User: The target is a putative esterase from Desulfovibrionaceae.

Target sequence: MATFVCVHGAFQGGWVWKRTAEALFPMGHRAYAPTLSGCGFHRHTMDKGLGLEAYVRDLTQFFEMEDLADVYLVAHSYSGIVGAGAMAAIMGRLSGTIYVEGIIPQPGKSFAGVGGEPFQAMLQSKLTDGWLVSPWEAGMFGVAGAPDEAWFMARVAPFPMAAFTDAAVGELVFPVKRHYVRCAKNPNPMFVAMADRAKFLGFAMHSIDSGHCPQITVPVELARVLATIVDKKNGEAKAQ

Starting minibinder sequence: GIVSKDEAKKQIYELFKKNFPDVSEEELDEFEEKHLDLGDVDESDLPEVMYRYYILFSAFLRFRRAR

Predicted complex (target, then binder):
Amino acid sequence: MATFVCVHGAFQGGWVWKRTAEALFPMGHRAYAPTLSGCGFHRHTMDKGLGLEAYVRDLTQFFEMEDLADVYLVAHSYSGIVGAGAMAAIMGRLSGTIYVEGIIPQPGKSFAGVGGEPFQAMLQSKLTDGWLVSPWEAGMFGVAGAPDEAWFMARVAPFPMAAFTDAAVGELVFPVKRHYVRCAKNPNPMFVAMADRAKFLGFAMHSIDSGHCPQITVPVELARVLATIVDKKNGEAKAQ
Amino acid sequence: GIVSKDEAKKQIYELFKKNFPDVSEEELDEFEEKHLDLGDVDESDLPEVMYRYYILFSAFLRFRRAR
Repeated sequence: MATFVCVHGAFQGGWVWKRTAEALFPMGHRAYAPTLSGCGFHRHTMDKGLGLEAYVRDLTQFFEMEDLADVYLVAHSYSGIVGAGAMAAIMGRLSGTIYVEGIIPQPGKSFAGVGGEPFQAMLQSKLTDGWLVSPWEAGMFGVAGAPDEAWFMARVAPFPMAAFTDAAVGELVFPVKRHYVRCAKNPNPMFVAMADRAKFLGFAMHSIDSGHCPQITVPVELARVLATIVDKKNGEAKAQ
Repeated sequence: GIVSKDEAKKQIYELFKKNFPDVSEEELDEFEEKHLDLGDVDESDLPEVMYRYYILFSAFLRFRRAR
């Protein structure tokens, strides 16, 4: 049995992991899917003061309050930055990290910085009230045409600009075994480059035949990939 | 306002050259022929249109340059 803590990306909530968690349960695994401040069922608490510091605190306090140990941290997309910020506080509770198209931060660089000028211009175009970014379209999430597209798009919600612009915090350290799952159908150069960065940094590399959100397009296959990673016979990527 | 397709293409291709400085005129011409499907664009939509073409062009170069 392995314990997963699955952390959602921008515009999402713990709800995004629902089908993956359901698939992991009969495989003999436990999955937690915490929801960051202002997201998912916390949307009534969305506030212009929310940003990276709040999300790092959410994750740190979640591990502490649940008294978690021997956890595989699963970070999707934006939450790679949250996980890195929390690492010093939570690393003693981890057995490994699994970045599912996760951002591996550079110190002092924001998600917007990683995405570059084209991404920054798009973020600005979706800004409302000076601080709140509207969700992008289904194609950008990689869920267009999926059976659960409508279910997903009904649940995404605005996210603070500060989340995208706050610089990554904490030292970039890898105190436990690290894994990266590349979504092979995502053409976005930000995530292509991030997979290359993961390989350069010595992550065990894995692939899933999906766009950016395998939790939606291939949730059972994602559960199988996660289960395979934590099987000690098969938990390491092959060389090359 | 409305940005003409010619002005939108100009801005998109300036973005391509800025972010892919080794791009050739042959690559730009091939992309235009095969992948550019652009009309006049509402000014408020232009940044998202440009970002979608940026992603598409990046993928086009990767596949074209792969062996």

Reply: All structures and binding outcomes here are computed predictions, not measurements.

User: Round 1 is K18E/L38N. In the binder, Lys18 on helix 1 forms a salt bridge with target Glu117, while the loop residue Leu38 has no lasting target contact. What happens?

Reply: Predicted binding is essentially unchanged, so the starting design remains the incumbent. Neither new residue engages the target. The salt bridge seems dispensable here, unless L38N offsets its loss.

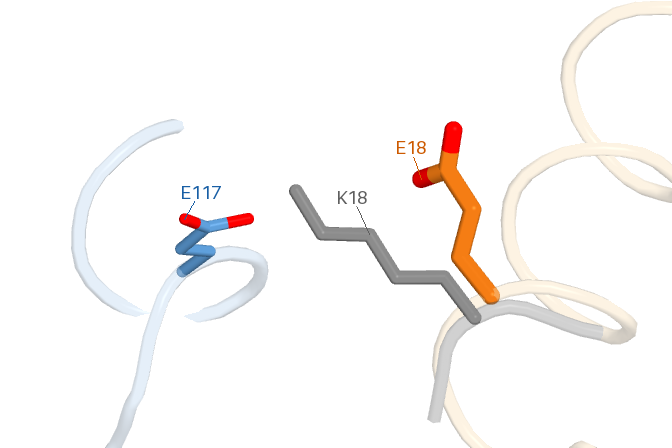
K18E beside target Glu117, with the old side chain gray, the new one orange and the target blue. Each close-up shows one of several predicted models, with close polar atoms joined by dashes; the text counts only contacts that most of the models share.

User: Round 2 is N19M/R52K. Binder Asn19 on helix 1 grazes target Pro118, and Arg52 on helix 3 just reaches target Glu137 and Met140. How does it fare?

Reply: Predicted binding is stronger, and this variant becomes the incumbent. Met19 rests against Pro118, while Lys52 forms a salt bridge with Glu137 and lies against Met140. Both nonpolar contact and charge pairing plausibly help, but their shares cannot be separated.

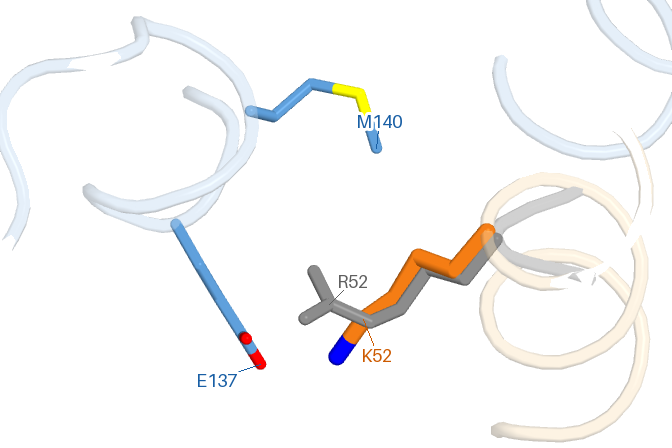
R52K with target Glu137 and Met140.

User: Round 3 tries Y54V/I55Y on helix 3. Binder Tyr54 sits against target Pro118 and Pro189, and Ile55 against target Met140, Pro187, Asn188 and Pro189. The result?

Reply: Predicted binding is far weaker, so the incumbent stays. The variant cannot be placed reliably on the target, leaving its contacts unknown. Valine may be too small to span the two prolines, or tyrosine too bulky for isoleucine's space.

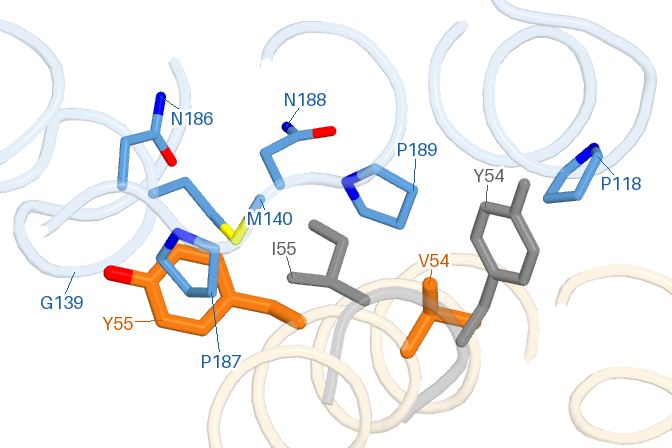
Y54V/I55Y with target Pro118, Met140 and the stretch from Asn186 to Pro189.

User: What about Y13R/S44K in round 4? Binder Tyr13 on helix 1 makes no consistent target contact, and Ser44 on helix 3 brushes target Ser125.

Reply: The pair gives stronger predicted binding and is carried forward. Arg13 still has no regular partner on the target, and Lys44 only brushes Ser125, so the contacts do not explain the gain.

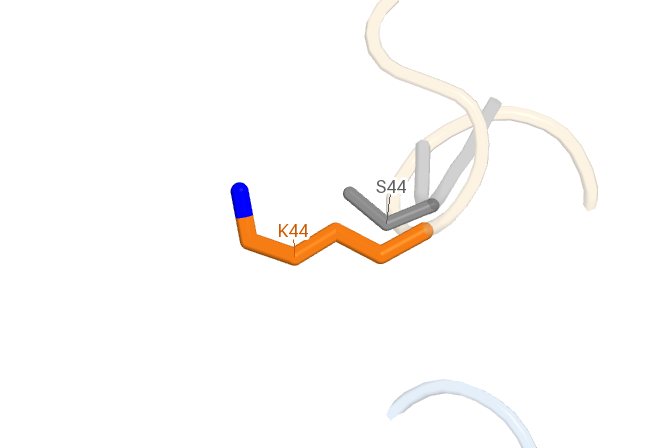
S44K, with no target residue near enough to draw.

User: Round 5 is L15Q/K18H, on helix 1. In the incumbent, Leu15 leans on target Pro118 and Lys18 pairs with target Glu117. What follows?

Reply: Predicted binding weakens, and neither mutation is kept. Gln15 leaves Pro118 and just reaches Glu117, to which His18 hydrogen-bonds. Binder Pro47 also loses contact with target Ala121. Since losing the salt bridge is tolerated in round 1, the missing nonpolar leucine is the likelier cause, though it is not tested alone.

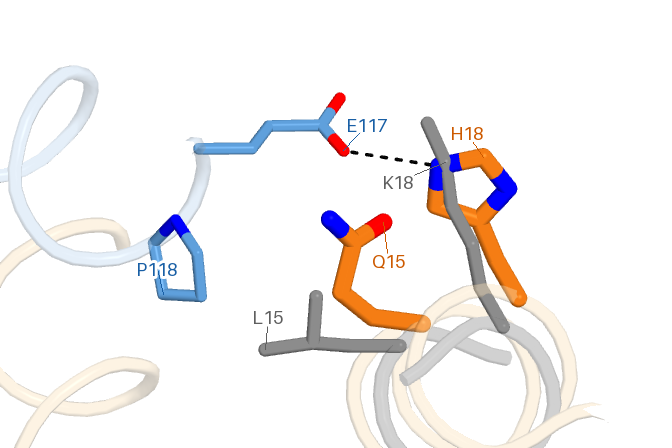
L15Q/K18H with target Glu117 and Pro118.

User: Round 6 brings Y51T/A59L, on helix 3. Binder Tyr51 contacts target Pro118, Phe119, Met122 and Met140 and hydrogen-bonds to Asn188. Binder Ala59 skims target Pro187. How does this compare?

Reply: The incumbent holds, as the variant's predicted binding is much weaker. No trustworthy bound arrangement emerges. Threonine probably cannot fill the hydrophobic patch that the tyrosine ring covers or reach Asn188, although crowding by Leu59 could contribute.

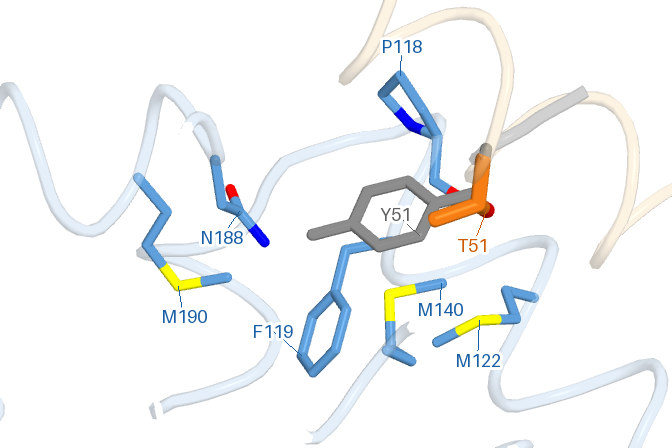
Y51T laid onto the earlier design's pose, with target Pro118, Phe119, Met122, Met140, Asn188 and Met190.

User: Round 7 is P47H alone. Binder Pro47, early in helix 3, nestles against target Ala121 and Ser125. What does histidine do?

Reply: It makes predicted binding far weaker and is dropped. His47 touches the same two residues, but binder Ile55 loses target Met140, while binder Glu48 gains a hydrogen bond to the backbone of target Glu137. This suggests that replacing the compact, rigid proline shifts how the helix sits.

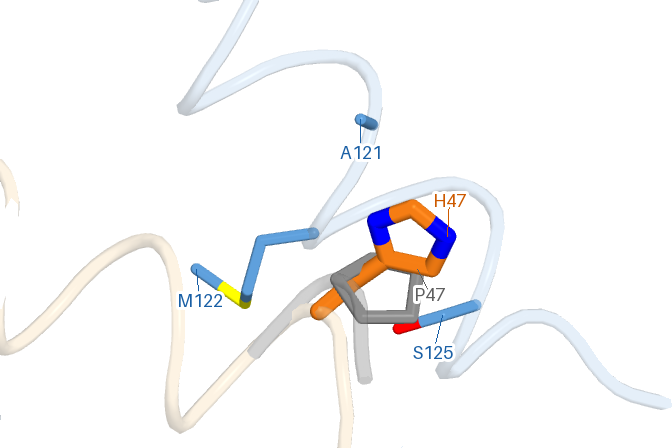
P47H with target Ala121, Met122 and Ser125.

User: Round 8 is L15F/P47T, changing the binder's leucine on target Pro118 and its proline on target Ala121 and Ser125. What is the outcome?

Reply: Predicted binding is much weaker, leaving the incumbent in place. Phe15 and Thr47 retain those partners, but binder Glu48 no longer lies snugly against target Lys126. Proline's shape may matter more than simply touching those residues, though the larger phenylalanine could share the blame.

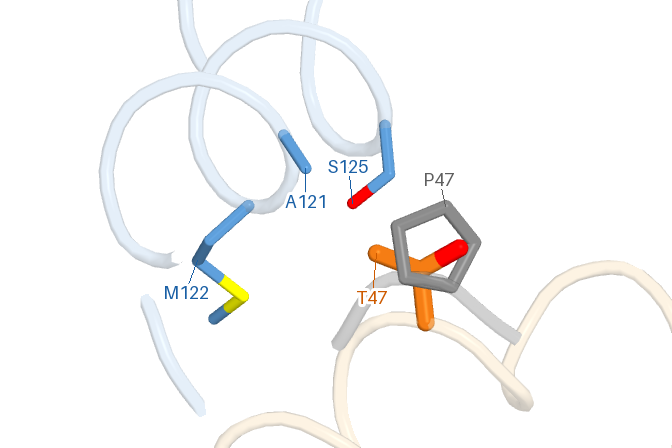
P47T with target Ala121, Met122 and Ser125.

User: Round 9 tries K18R/R62K. Binder Lys18 pairs with target Glu117. Binder Arg62, on helix 3, hydrogen-bonds to the backbone of target Pro187 and rests on Val192. What changes?

Reply: Predicted binding comes out weaker, so the pair is set aside. Arg18 keeps the salt bridge, but Lys62 loses the hydrogen bond and only grazes Val192. That points tentatively to position 62, where positive charge may not substitute for arginine's reach and hydrogen-bonding group.

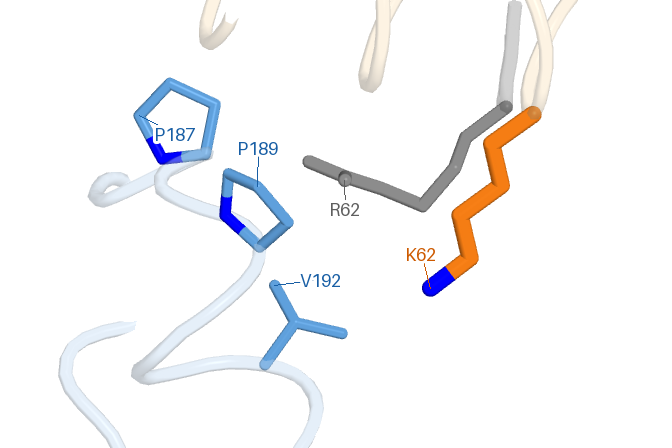
R62K with target Pro187, Pro189 and Val192.

User: Round 10 is F63D. Binder Phe63, on helix 3, has no persistent contact with the target. Any effect?

Reply: Predicted binding strengthens, and Asp63 joins the incumbent. It has no persistent target contact either, so the gain belongs to this mutation but has no visible explanation at the interface.

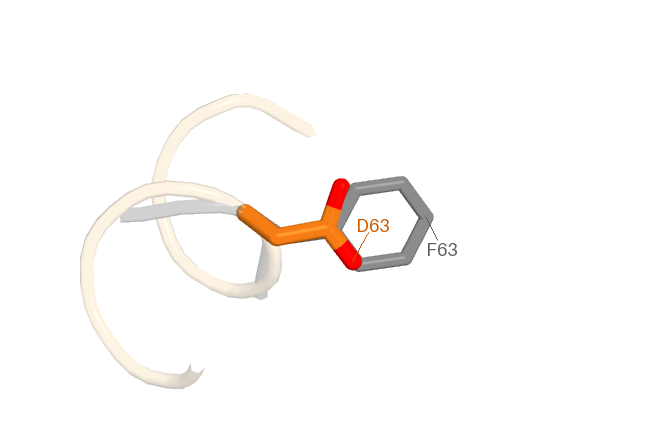
F63D, with no target residue close enough to show.

User: Round 11 is Q11R/I55M. Binder Gln11 on helix 1 does not engage the target, while Ile55 meets target Met140 and the Pro187 to Pro189 stretch. How does it do?

Reply: Predicted binding stays about level, and the incumbent is retained. Arg11 finds no steady partner, and Met55 keeps all of isoleucine's. Binder Tyr51 and Ala59 settle against target Asn188 and Pro187, respectively, while binder Lys52 loses Met140. A flexible nonpolar side chain appears acceptable at 55.

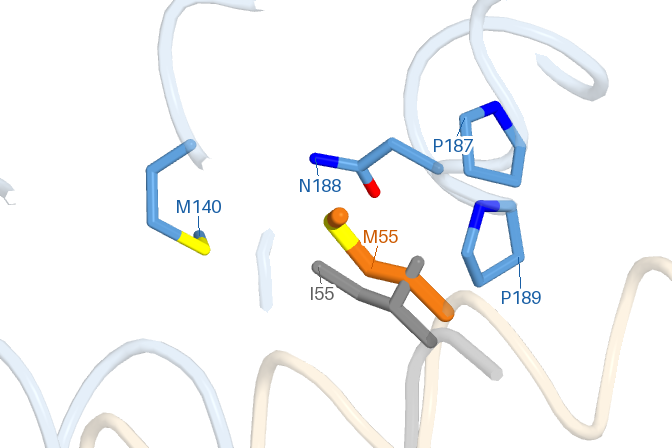
I55M with target Met140, Pro187, Asn188 and Pro189.

User: And K44H/P47M in round 12? Binder Lys44 lightly touches target Ser125, and Pro47 sits on target Ala121 and Ser125.

Reply: This variant has weaker predicted binding and is not kept. His44 and Met47 preserve those contacts, but binder Leu15 comes off target Pro118 as binder Glu48 meets target Trp136. Again, replacing proline may reseat the binder, though His44 could also matter.

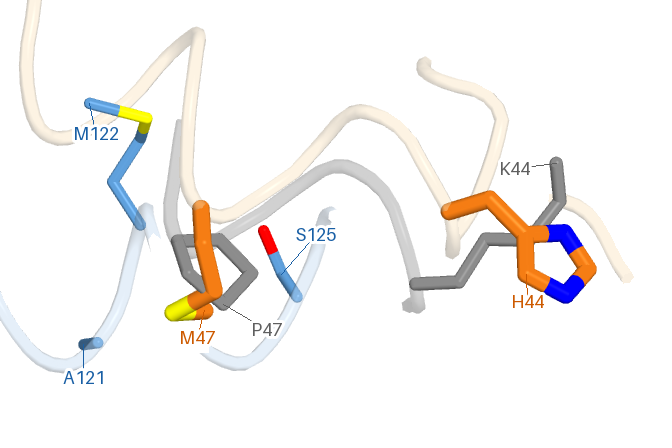
K44H/P47M with target Ala121, Met122 and Ser125.

User: Round 13 is L15Y/K44H. Binder Leu15 lies against target Pro118, with Lys44 at the edge of target Ser125. What is predicted?

Reply: Binding is predicted to be weaker, so the incumbent stands. Tyr15 hardly reaches Pro118, and His44 has no stable target contact. Binder Pro47 loses target Ala121, and binder Lys52 and Ile55 both lose target Met140. The bulkier tyrosine may disturb the fit, but its effect is not isolated.

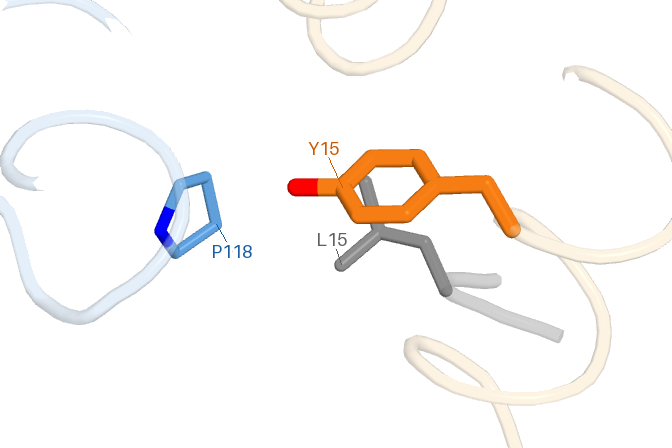
L15Y with target Pro118.

User: Round 14 is R62E, at the binder arginine that hydrogen-bonds to target Pro187's backbone and contacts Val192. What happens?

Reply: Predicted binding becomes far weaker, and Arg62 stays. Glu62 merely skims Val192, and binder Leu15 loses target Pro118. Glutamate cannot donate a hydrogen bond to a backbone carbonyl. Together with the lysine variant, this suggests that arginine's bond helps anchor this end of the helix.

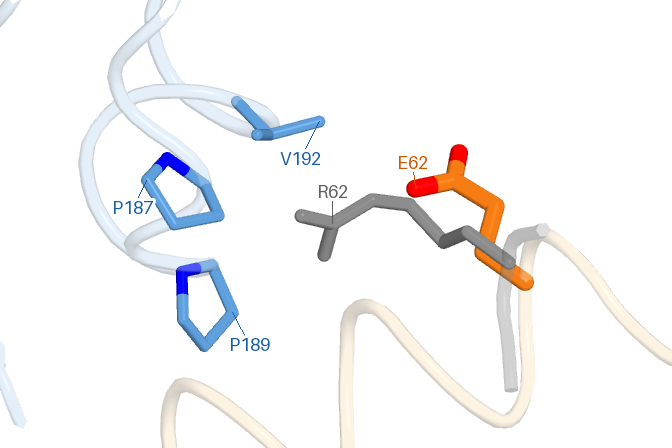
R62E with target Pro187, Pro189 and Val192.

User: Round 15 is E48H. Binder Glu48, on helix 3, lies against target Met122 and Lys126, forms a salt bridge with that lysine, and sits near the like-charged target Glu137. How does histidine compare?

Reply: With histidine, predicted binding is weaker, so Glu48 remains. His48 touches Lys126 and Glu137 and hydrogen-bonds to the latter, but the salt bridge and Met122 contact disappear, and binder Leu15 slips off target Pro118. Those losses probably outweigh any relief of charge repulsion.

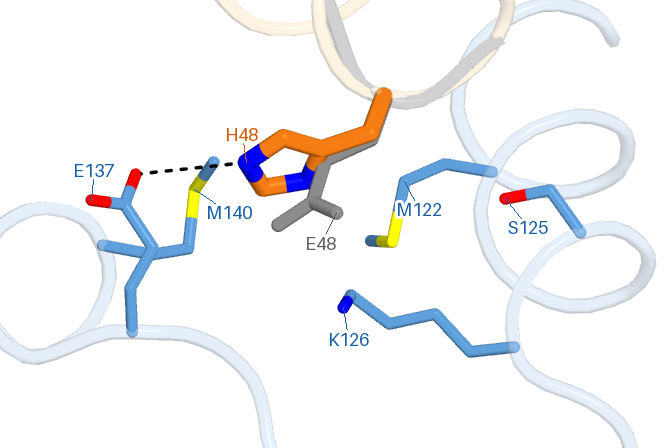
E48H with target Met122, Ser125, Lys126, Glu137 and Met140.

User: Which design is best overall?

Reply: The incumbent from round 10, carrying Y13R/N19M/S44K/R52K/F63D. Its predicted binding is far stronger than the starting design's, and its interface is modelled with confidence.

Final sequence: GIVSKDEAKKQIRELFKKMFPDVSEEELDEFEEKHLDLGDVDEKDLPEVMYKYYILFSAFLRDRRAR

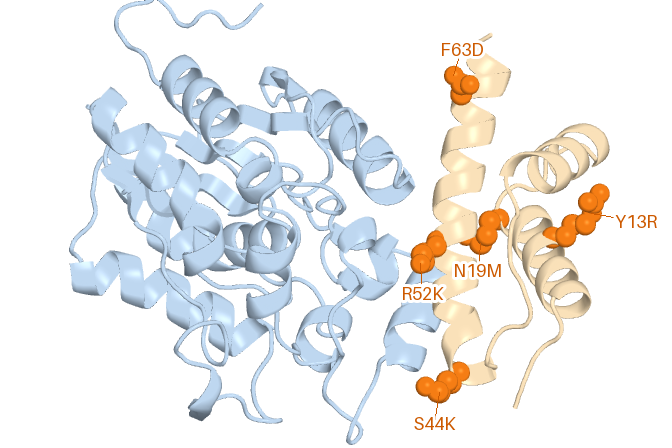
The final complex, with the target pale blue, the binder pale orange and side chains that differ from the start as orange spheres.

User: What does this target want from a binder?

Reply: The predictions favor a largely nonpolar face on binder helix 3. Tyr51 covers target Pro118, Phe119, Met122 and Met140, Tyr54 spans target Pro118 and Pro189, and the small Ser58 also meets Pro189. Isoleucine, or apparently methionine, suits position 55 against the target's Pro187 and Asn188 loop. From helix 1, Leu15 and Met19 add nonpolar cover for Pro118.

Around that center, they favor the binder's compact Pro47 against target Ala121 and Ser125, acidic Glu48 opposite target Lys126, basic Lys52 opposite target Glu137, and Arg62 donating a hydrogen bond to target Pro187's backbone. Binder Lys18's salt bridge seems less important. Asp63 and the Arg13/Lys44 pair are also favored in the binder, for reasons the contacts do not reveal.

The clearest things to avoid are histidine at 47 or 48 and glutamate at 62. Paired mutations also argue, less directly, against other replacements for Pro47, lysine at 62, small side chains at 51 or 54, a bulky aromatic at 55, and polar or aromatic replacements for Leu15.